# Edits to a nanobody against an Actinomycetes DUF2255 family protein

The nanobody covers a mixed surface of helices, strands and loops on its target, a DUF2255 family protein from Actinomycetes. This surface includes a cluster of glutamates, a hydrophobic patch of tryptophans, tyrosine and prolines, and several arginines.

Target sequence: MTPEELTLVCAAEELEIAARRWTPIWVVCVGAHPYVRSWYRRDTGWFAHVLKAGRAAVRVPGLQIDVTVEDIGALPAGLRSDIDAAYRTKYGRYGAGGVGPMVTDAAAATTLRLS

Starting nanobody: EVQLVESGGGLVQPGGSLRLSCAASGFTFSSYSMSWVRQAPGKGLEWIGRIAALGTTWYNPSLKSLVTISRDNSKNTLYLQMNSLRAEDTATYYCARYYLIPIYGDENDPEYWGQGTTVTVSS

The two are predicted to dock like this:
Amino acid sequence: MTPEELTLVCAAEELEIAARRWTPIWVVCVGAHPYVRSWYRRDTGWFAHVLKAGRAAVRVPGLQIDVTVEDIGALPAGLRSDIDAAYRTKYGRYGAGGVGPMVTDAAAATTLRLS
Amino acid sequence: EVQLVESGGGLVQPGGSLRLSCAASGFTFSSYSMSWVRQAPGKGLEWIGRIAALGTTWYNPSLKSLVTISRDNSKNTLYLQMNSLRAEDTATYYCARYYLIPIYGDENDPEYWGQGTTVTVSS
Repeated sequence: MTPEELTLVCAAEELEIAARRWTPIWVVCVGAHPYVRSWYRRDTGWFAHVLKAGRAAVRVPGLQIDVTVEDIGALPAGLRSDIDAAYRTKYGRYGAGGVGPMVTDAAAATTLRLS
Repeated sequence: EVQLVESGGGLVQPGGSLRLSCAASGFTFSSYSMSWVRQAPGKGLEWIGRIAALGTTWYNPSLKSLVTISRDNSKNTLYLQMNSLRAEDTATYYCARYYLIPIYGDENDPEYWGQGTTVTVSS
């Protein structure tokens, strides 16, 4: 992922990830990597599909690229804290009912790194 | 109570343009993704496009050149601009609202629907 591609991905309101169909999901960035979560499910839908493949097509306005998908579920505490903070910063406008479910232990266990 | 009320439908000539509106009430409009969906007589539902809370849009590729979705969060109103209308664009057009968190997995279906407004494209 080039610096220009990373900039577009990190600035996007939502990312769409290609599984059986283009699926809108939230995306946050920590360091030089985007991160996504499936809320709480690991075994269904887009999450299981892209994790099995280890790669996926993603798109944001002005960009469609292929990325490598890495399951980082058991996060170091520092990185977990930084990713949770990124969610609260980017999506906190929706209130605790919107962002709260994405920063639980169950949600953190569904964290994928894109590269 | 969530309400979505479409308006602006009617009779229009081929080649014409039309702007549909959807008035939203009963929820915090600015926080939700919205969509337009249409149903031609005797046909199934056809998704037109989706607009996220802050204005990012996604379109059905077959309709992308013909339609523009926009929103005015200060007026709680969703819009569909349609241009170069053809007879096959005759349909009932529905405004719809998604769940607050983008819905997951292989389904991206709206949670609430309006009553629809009818557009007839005929000479």

Every structure and binding outcome described here comes from computation, with no experimental measurement behind it. Residues are numbered sequentially along each chain, not by an antibody scheme.

At the start, the binder's CDR2 faces target E13, E14 and E16, CDR1 meets target R93 and Y94, and CDR3 lies across target P24, W26 and W39. Each variant edits the binder and is compared with the template, the best design so far.

## 1. W58->V, L100->D, E107->W

Binder W58 rests against target E16, R59, V60 and P61, while L100 grazes target Y94 and G98, and E107 grazes target R21. Together, these edits are predicted to weaken binding greatly. No reliable pose emerges. Losing a broad ring and placing a charge beside a hydrophobic patch could both contribute.

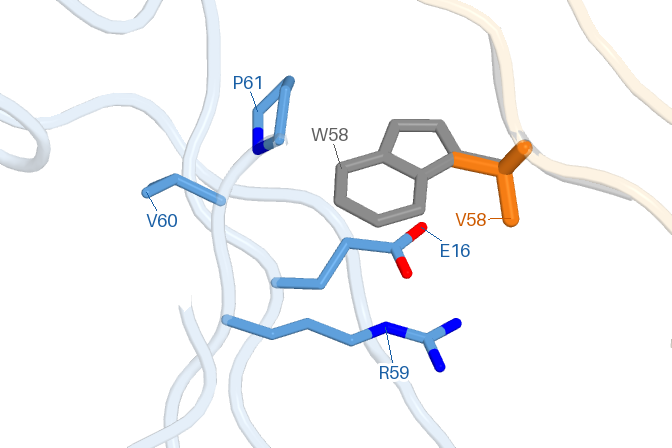
W58->V overlaid on the template's pose near target E16, R59, V60 and P61, with the old side chain gray, the new one orange and target residues blue. Dashes in these pictures mark polar contacts in a single prediction; the description keeps to bonds found in a majority of the models.

## 2. L100->F

This edit enlarges the CDR3 leucine that just reaches target Y94 and G98. The variant is expected to be a much stronger binder and becomes the template. F100 sits against both residues and target W26, while binder I101 gains target P24 and I25. The ring probably fills space that leucine leaves open in this loop arrangement.

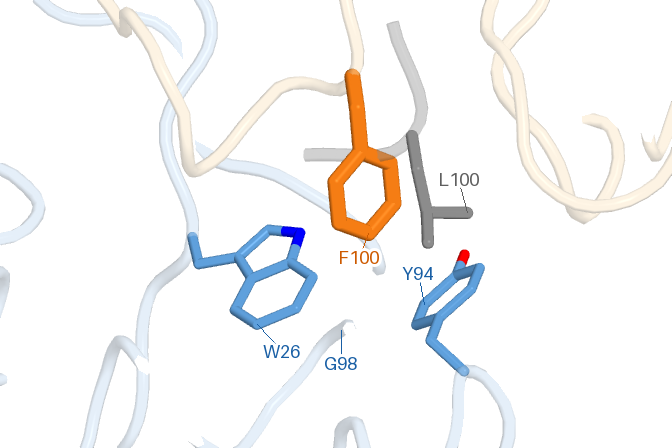
L100->F beside target W26, Y94 and G98.

## 3. R50->Y

In CDR2, R50 forms salt bridges with target E14 and E16 and touches target P24. Tyrosine is predicted to weaken binding sharply. The complex cannot be modelled with confidence, which suggests that this template depends on the charge pairing.

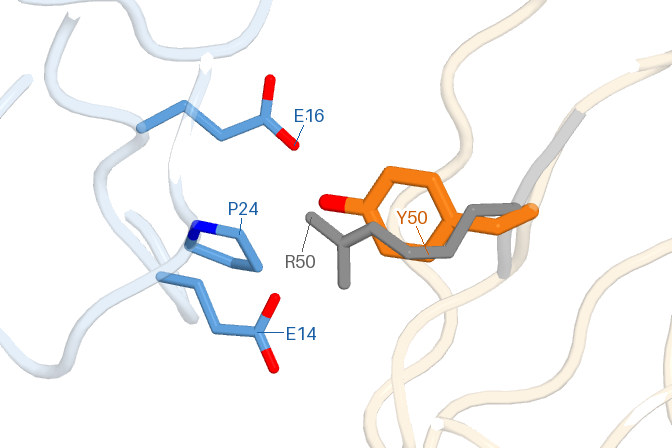
R50->Y overlaid on the template's pose, with target E14, E16 and P24.

## 4. A53->G

CDR2 residue A53 touches target Y94 and hydrogen-bonds through its backbone to target E13. The glycine variant is expected to be a far weaker binder. It has no dependable pose, perhaps because removing the methyl group both costs packing and loosens the backbone.

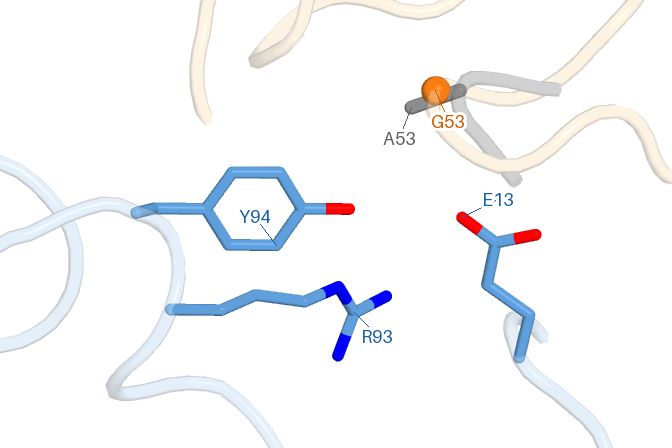
A53->G with target E13, R93 and Y94.

## 5. S31->L, R50->Y, F100->L

S31 in CDR1 contacts target Y94, R50 pairs with target E14 and E16, and F100 meets target W26, Y94 and G98. The combination is predicted to weaken binding. In a shifted pose, Y50 hydrogen-bonds to target E14, while L31 and L100 each touch only target Y94. These contacts apparently fail to replace the salt bridges and ring packing.

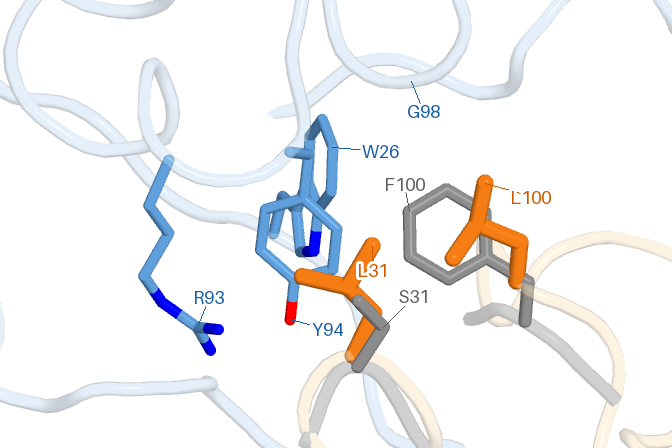
F100->L and S31->L near target W26, R93, Y94 and G98.

## 6. L54->R

L54 in CDR2 lies against target E13 and R93, with its backbone bonded to the glutamate. Arginine is expected to make a much weaker binder. No trustworthy pose results, and repulsion from target R93 is one possible cause.

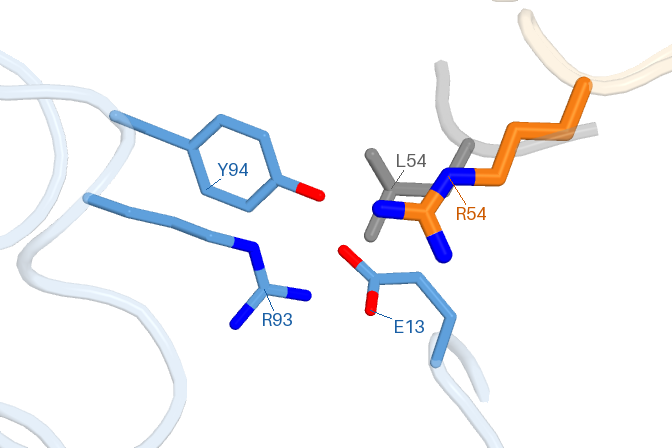
L54->R beside target E13, R93 and Y94.

## 7. P102->M, I103->V

Within CDR3, P102 contacts the target's W26, W39 and M102, and I103 also meets target W39. The pair of edits is predicted to weaken binding severely. The binder's placement becomes uncertain. Loss of proline's rigidity may be responsible, although the two effects are not separated.

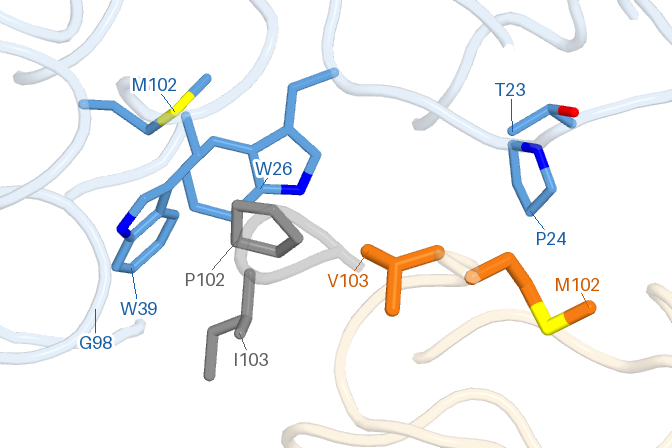
P102->M and I103->V overlaid on the template's pose, near target W26, W39 and M102.

## 8. A52->R, F100->A, P102->G

A52 in CDR2 brushes target E13 and E14, while F100 and P102 cover the patch around target W26. This variant is expected to be a far weaker binder. With no reliable pose, lost packing, a looser CDR3 and crowding by arginine are all plausible causes.

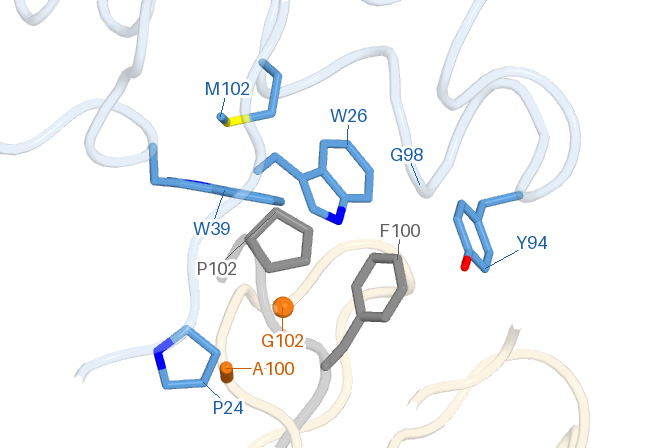
F100->A and P102->G overlaid on the template's pose, near target W26, W39 and Y94.

## 9. S30->Y, A53->M, I101->A

S30 in CDR1 skims target R93, A53 meets target E13 and Y94, and I101 touches target P24 and I25. Changing all three is predicted to weaken binding greatly. Modelling yields no convincing complex, possibly because two sites become crowded while the third loses packing.

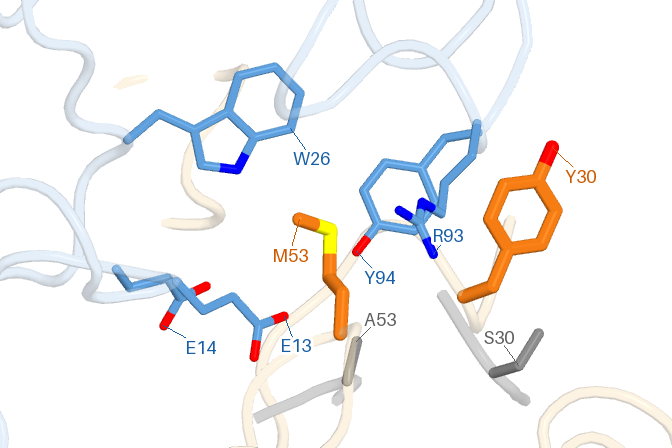
A53->M and S30->Y with target E13, R93 and Y94.

## 10. S31->L, I103->G

Binder S31 and I103 rest on target Y94 and W39, respectively. The variant is expected to be a weaker binder. L31 adds target R93, and G103 forms a backbone-to-backbone hydrogen bond with target P24. However, binder F100 loses target W26 and I101 moves off target P24 and I25, which may outweigh the gains.

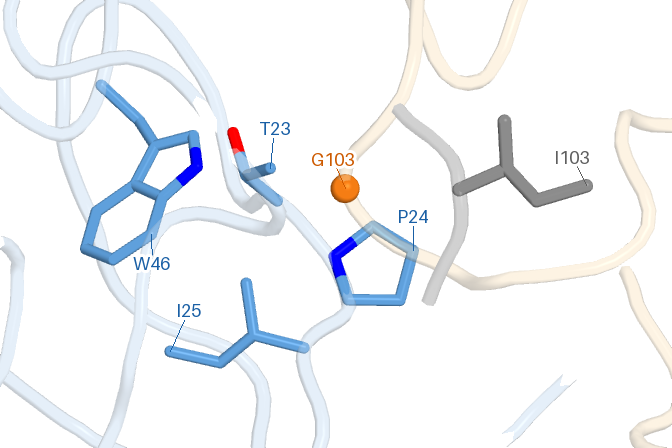
I103->G with the old binder overlaid on the new pose, near target T23, P24, I25 and W46.

## 11. F100->R

Arginine replaces the ring that contacts target W26, Y94 and G98. The edit is predicted to weaken binding sharply. No credible pose remains, and the likely reason is that a charged group is costly to bury in this nonpolar patch.

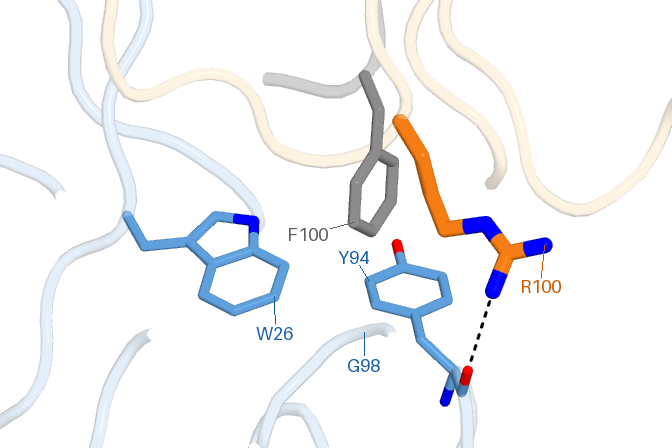
F100->R beside target W26, Y94 and G98.

## 12. S31->L, G105->D

S31 touches target Y94, and G105 in CDR3 makes only faint contact with target T23 and W46. These edits are predicted to strengthen binding, and both enter the template. L31 stays on target Y94. D105 forms a salt bridge with target R42, touches target G45 and hydrogen-bonds to the backbone of target W46. These polar contacts offer a plausible explanation, though neither edit is tested alone.

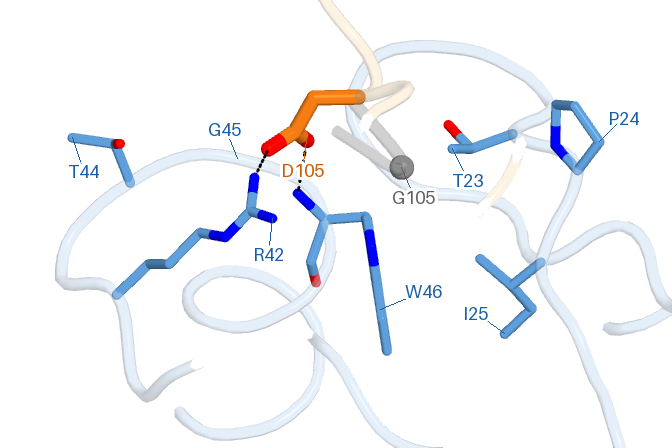
G105->D near target T23, R42, G45 and W46.

## 13. F100->L

F100 now contacts target W26, W39, Y94 and G98. Returning it to leucine is expected to give a weaker binder. L100 keeps only target Y94, and binder D105 loses its salt bridge to target R42, so the ring seems to support this arrangement of CDR3.

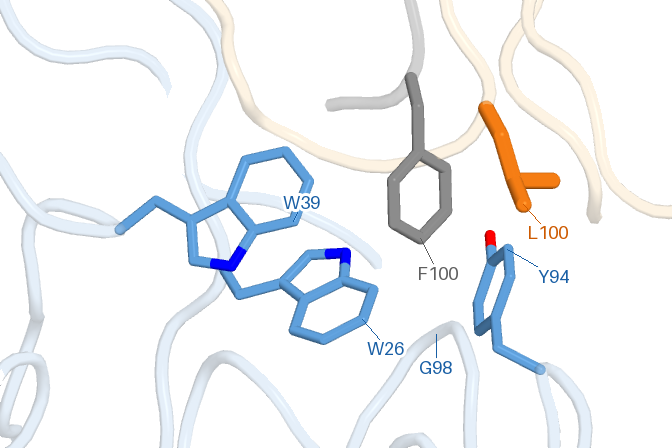
F100->L with target W26, W39, Y94 and G98.

## 14. R50->Y, F100->L, I103->G

R50 pairs with target E14 and E16, F100 occupies the aromatic patch, and I103 leans on target W39. The variant is expected to be a stronger binder, and all three edits pass into the template. The pose shifts: Y50 hydrogen-bonds to target E14, L100 contacts target Y94 and G98, and the G103 backbone bonds to target P24 and W46. Binder A52 and T56 also gain contacts with target E13.

Each edit has appeared in a variant with weaker predicted binding, so their value depends on context. Glycine may let CDR3 settle against the target backbone in a pose that suits tyrosine and leucine.

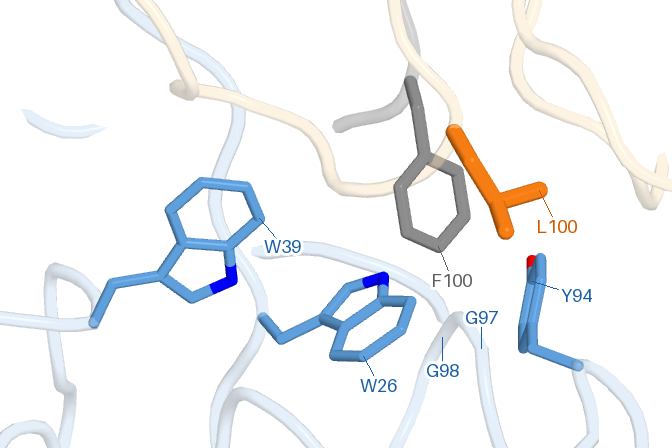
F100->L amid target W26, W39, Y94, G97 and G98.

## 15. P102->K, D109->Q

P102 now nestles against target E14, P24, I25 and W26, and D109 in CDR3 forms a salt bridge with target R21. The edits are predicted to weaken binding greatly. K102 loses target P24, Q109 scarcely reaches target R21, and binder G103 loses its bond to target P24. Altered loop shape and the missing charge pair may both matter.

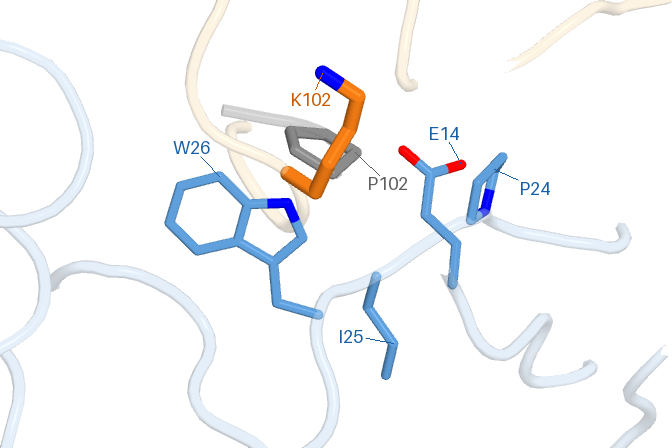
P102->K beside target E14, P24, I25 and W26.

## 16. Y50->F

Y50 touches target P24 and hydrogen-bonds to target E14. Without its hydroxyl, the variant is expected to be a much weaker binder. F50 holds no stable contact, the pose moves, and binder A53 and L54 lose their backbone bonds to target E13. A polar link from position 50 probably keeps CDR2 aligned.

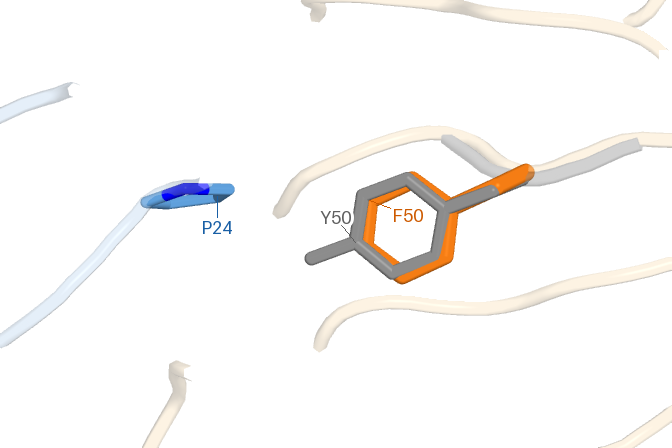
Y50->F with the old binder overlaid on the new pose, beside target P24.

## 17. L54->Y, Y99->M

L54 contacts target E13 and R93, while Y99 in CDR3 grazes target W39. This pair is predicted to weaken binding severely. Y54 keeps the leucine's contacts and adds a hydrogen bond to target R93, whereas M99 makes no lasting contact. Binder T56 and N108 each lose an interaction, but the contacts do not readily explain so large a drop.

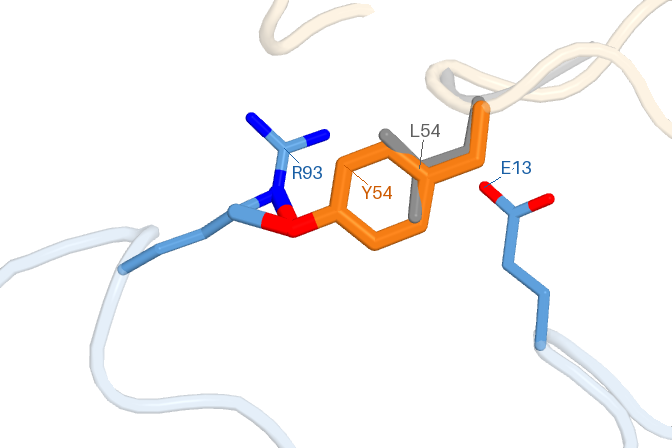
L54->Y with target E13 and R93.

## 18. P102->A

Alanine replaces the proline seated against target E14, P24, I25 and W26. The result is expected to be a far weaker binder. This edit alone leaves no reliable pose, suggesting that proline supplies both a close fit and a necessary backbone restraint.

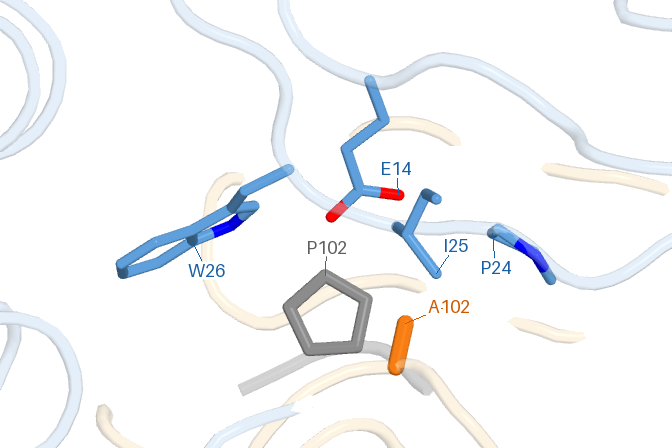
P102->A near target E14, P24, I25 and W26.

## 19. A52->R, G55->N, L100->F

In CDR2, A52 rests on target E13 and G55 only brushes it, while L100 in CDR3 meets target Y94 and G98. The combination is predicted to weaken binding greatly. No dependable pose emerges. Crowding in CDR2 is plausible, and phenylalanine cannot be singled out, given its earlier benefit.

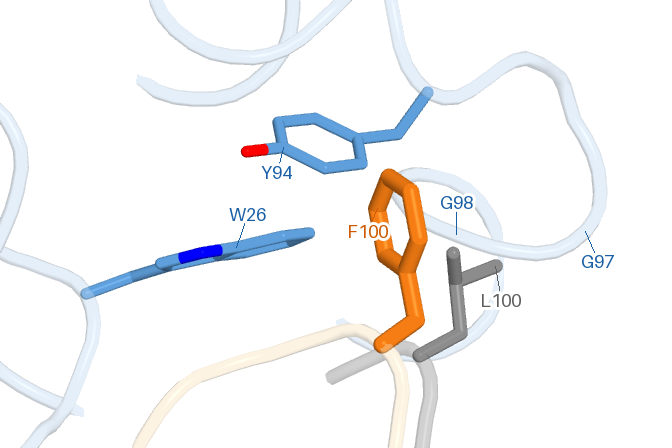
L100->F overlaid on the template's pose, with target W26, Y94, G97 and G98.

## What the target wants from a binder

Variant 14 is the best design and is expected to be a much stronger binder than the start. It carries S31->L, R50->Y, I103->G and G105->D, with position 100 back at leucine.

Final nanobody: EVQLVESGGGLVQPGGSLRLSCAASGFTFSLYSMSWVRQAPGKGLEWIGYIAALGTTWYNPSLKSLVTISRDNSKNTLYLQMNSLRAEDTATYYCARYYLIPGYDDENDPEYWGQGTTVTVSS

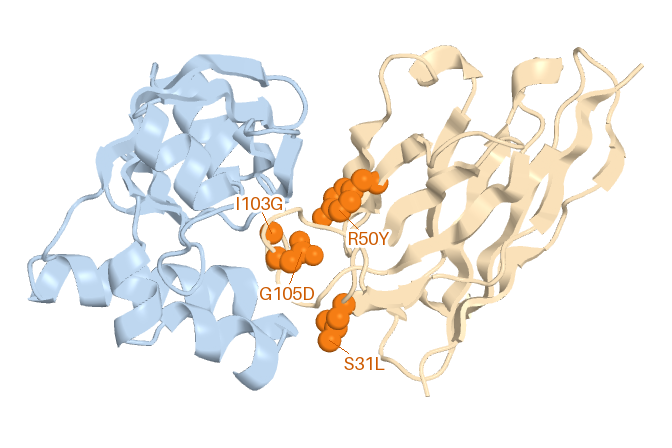
The final complex, with the target pale blue, the binder pale orange and side chains that differ from the start as orange spheres.

The predictions favor a CDR2 fitted closely to the target's glutamates. The backbones of binder A53, L54 and T56 bond to target E13, and W58 lays a broad ring against target E16 and R59 to P61. Position 50 needs a polar partner for target E14: arginine in the earlier pose, or tyrosine alongside binder L100 and G103.

In CDR3, the predictions favor hydrophobic residues at 100 and 101 and proline at 102, covering the patch around target W26, W39 and Y94. Phenylalanine is preferred at 100 while binder R50 and I103 remain, whereas the best design combines leucine with a glycine at 103 that bonds to the target backbone. Acidic residues complete the edge, with binder E107 and D109 pairing with target R20 and R21.

The single edits to avoid are arginine at 54 or 100, glycine at 53, phenylalanine at 50 and alanine at 102. Positions 50, 100 and 103 are best judged together, since their predicted effects depend on one another.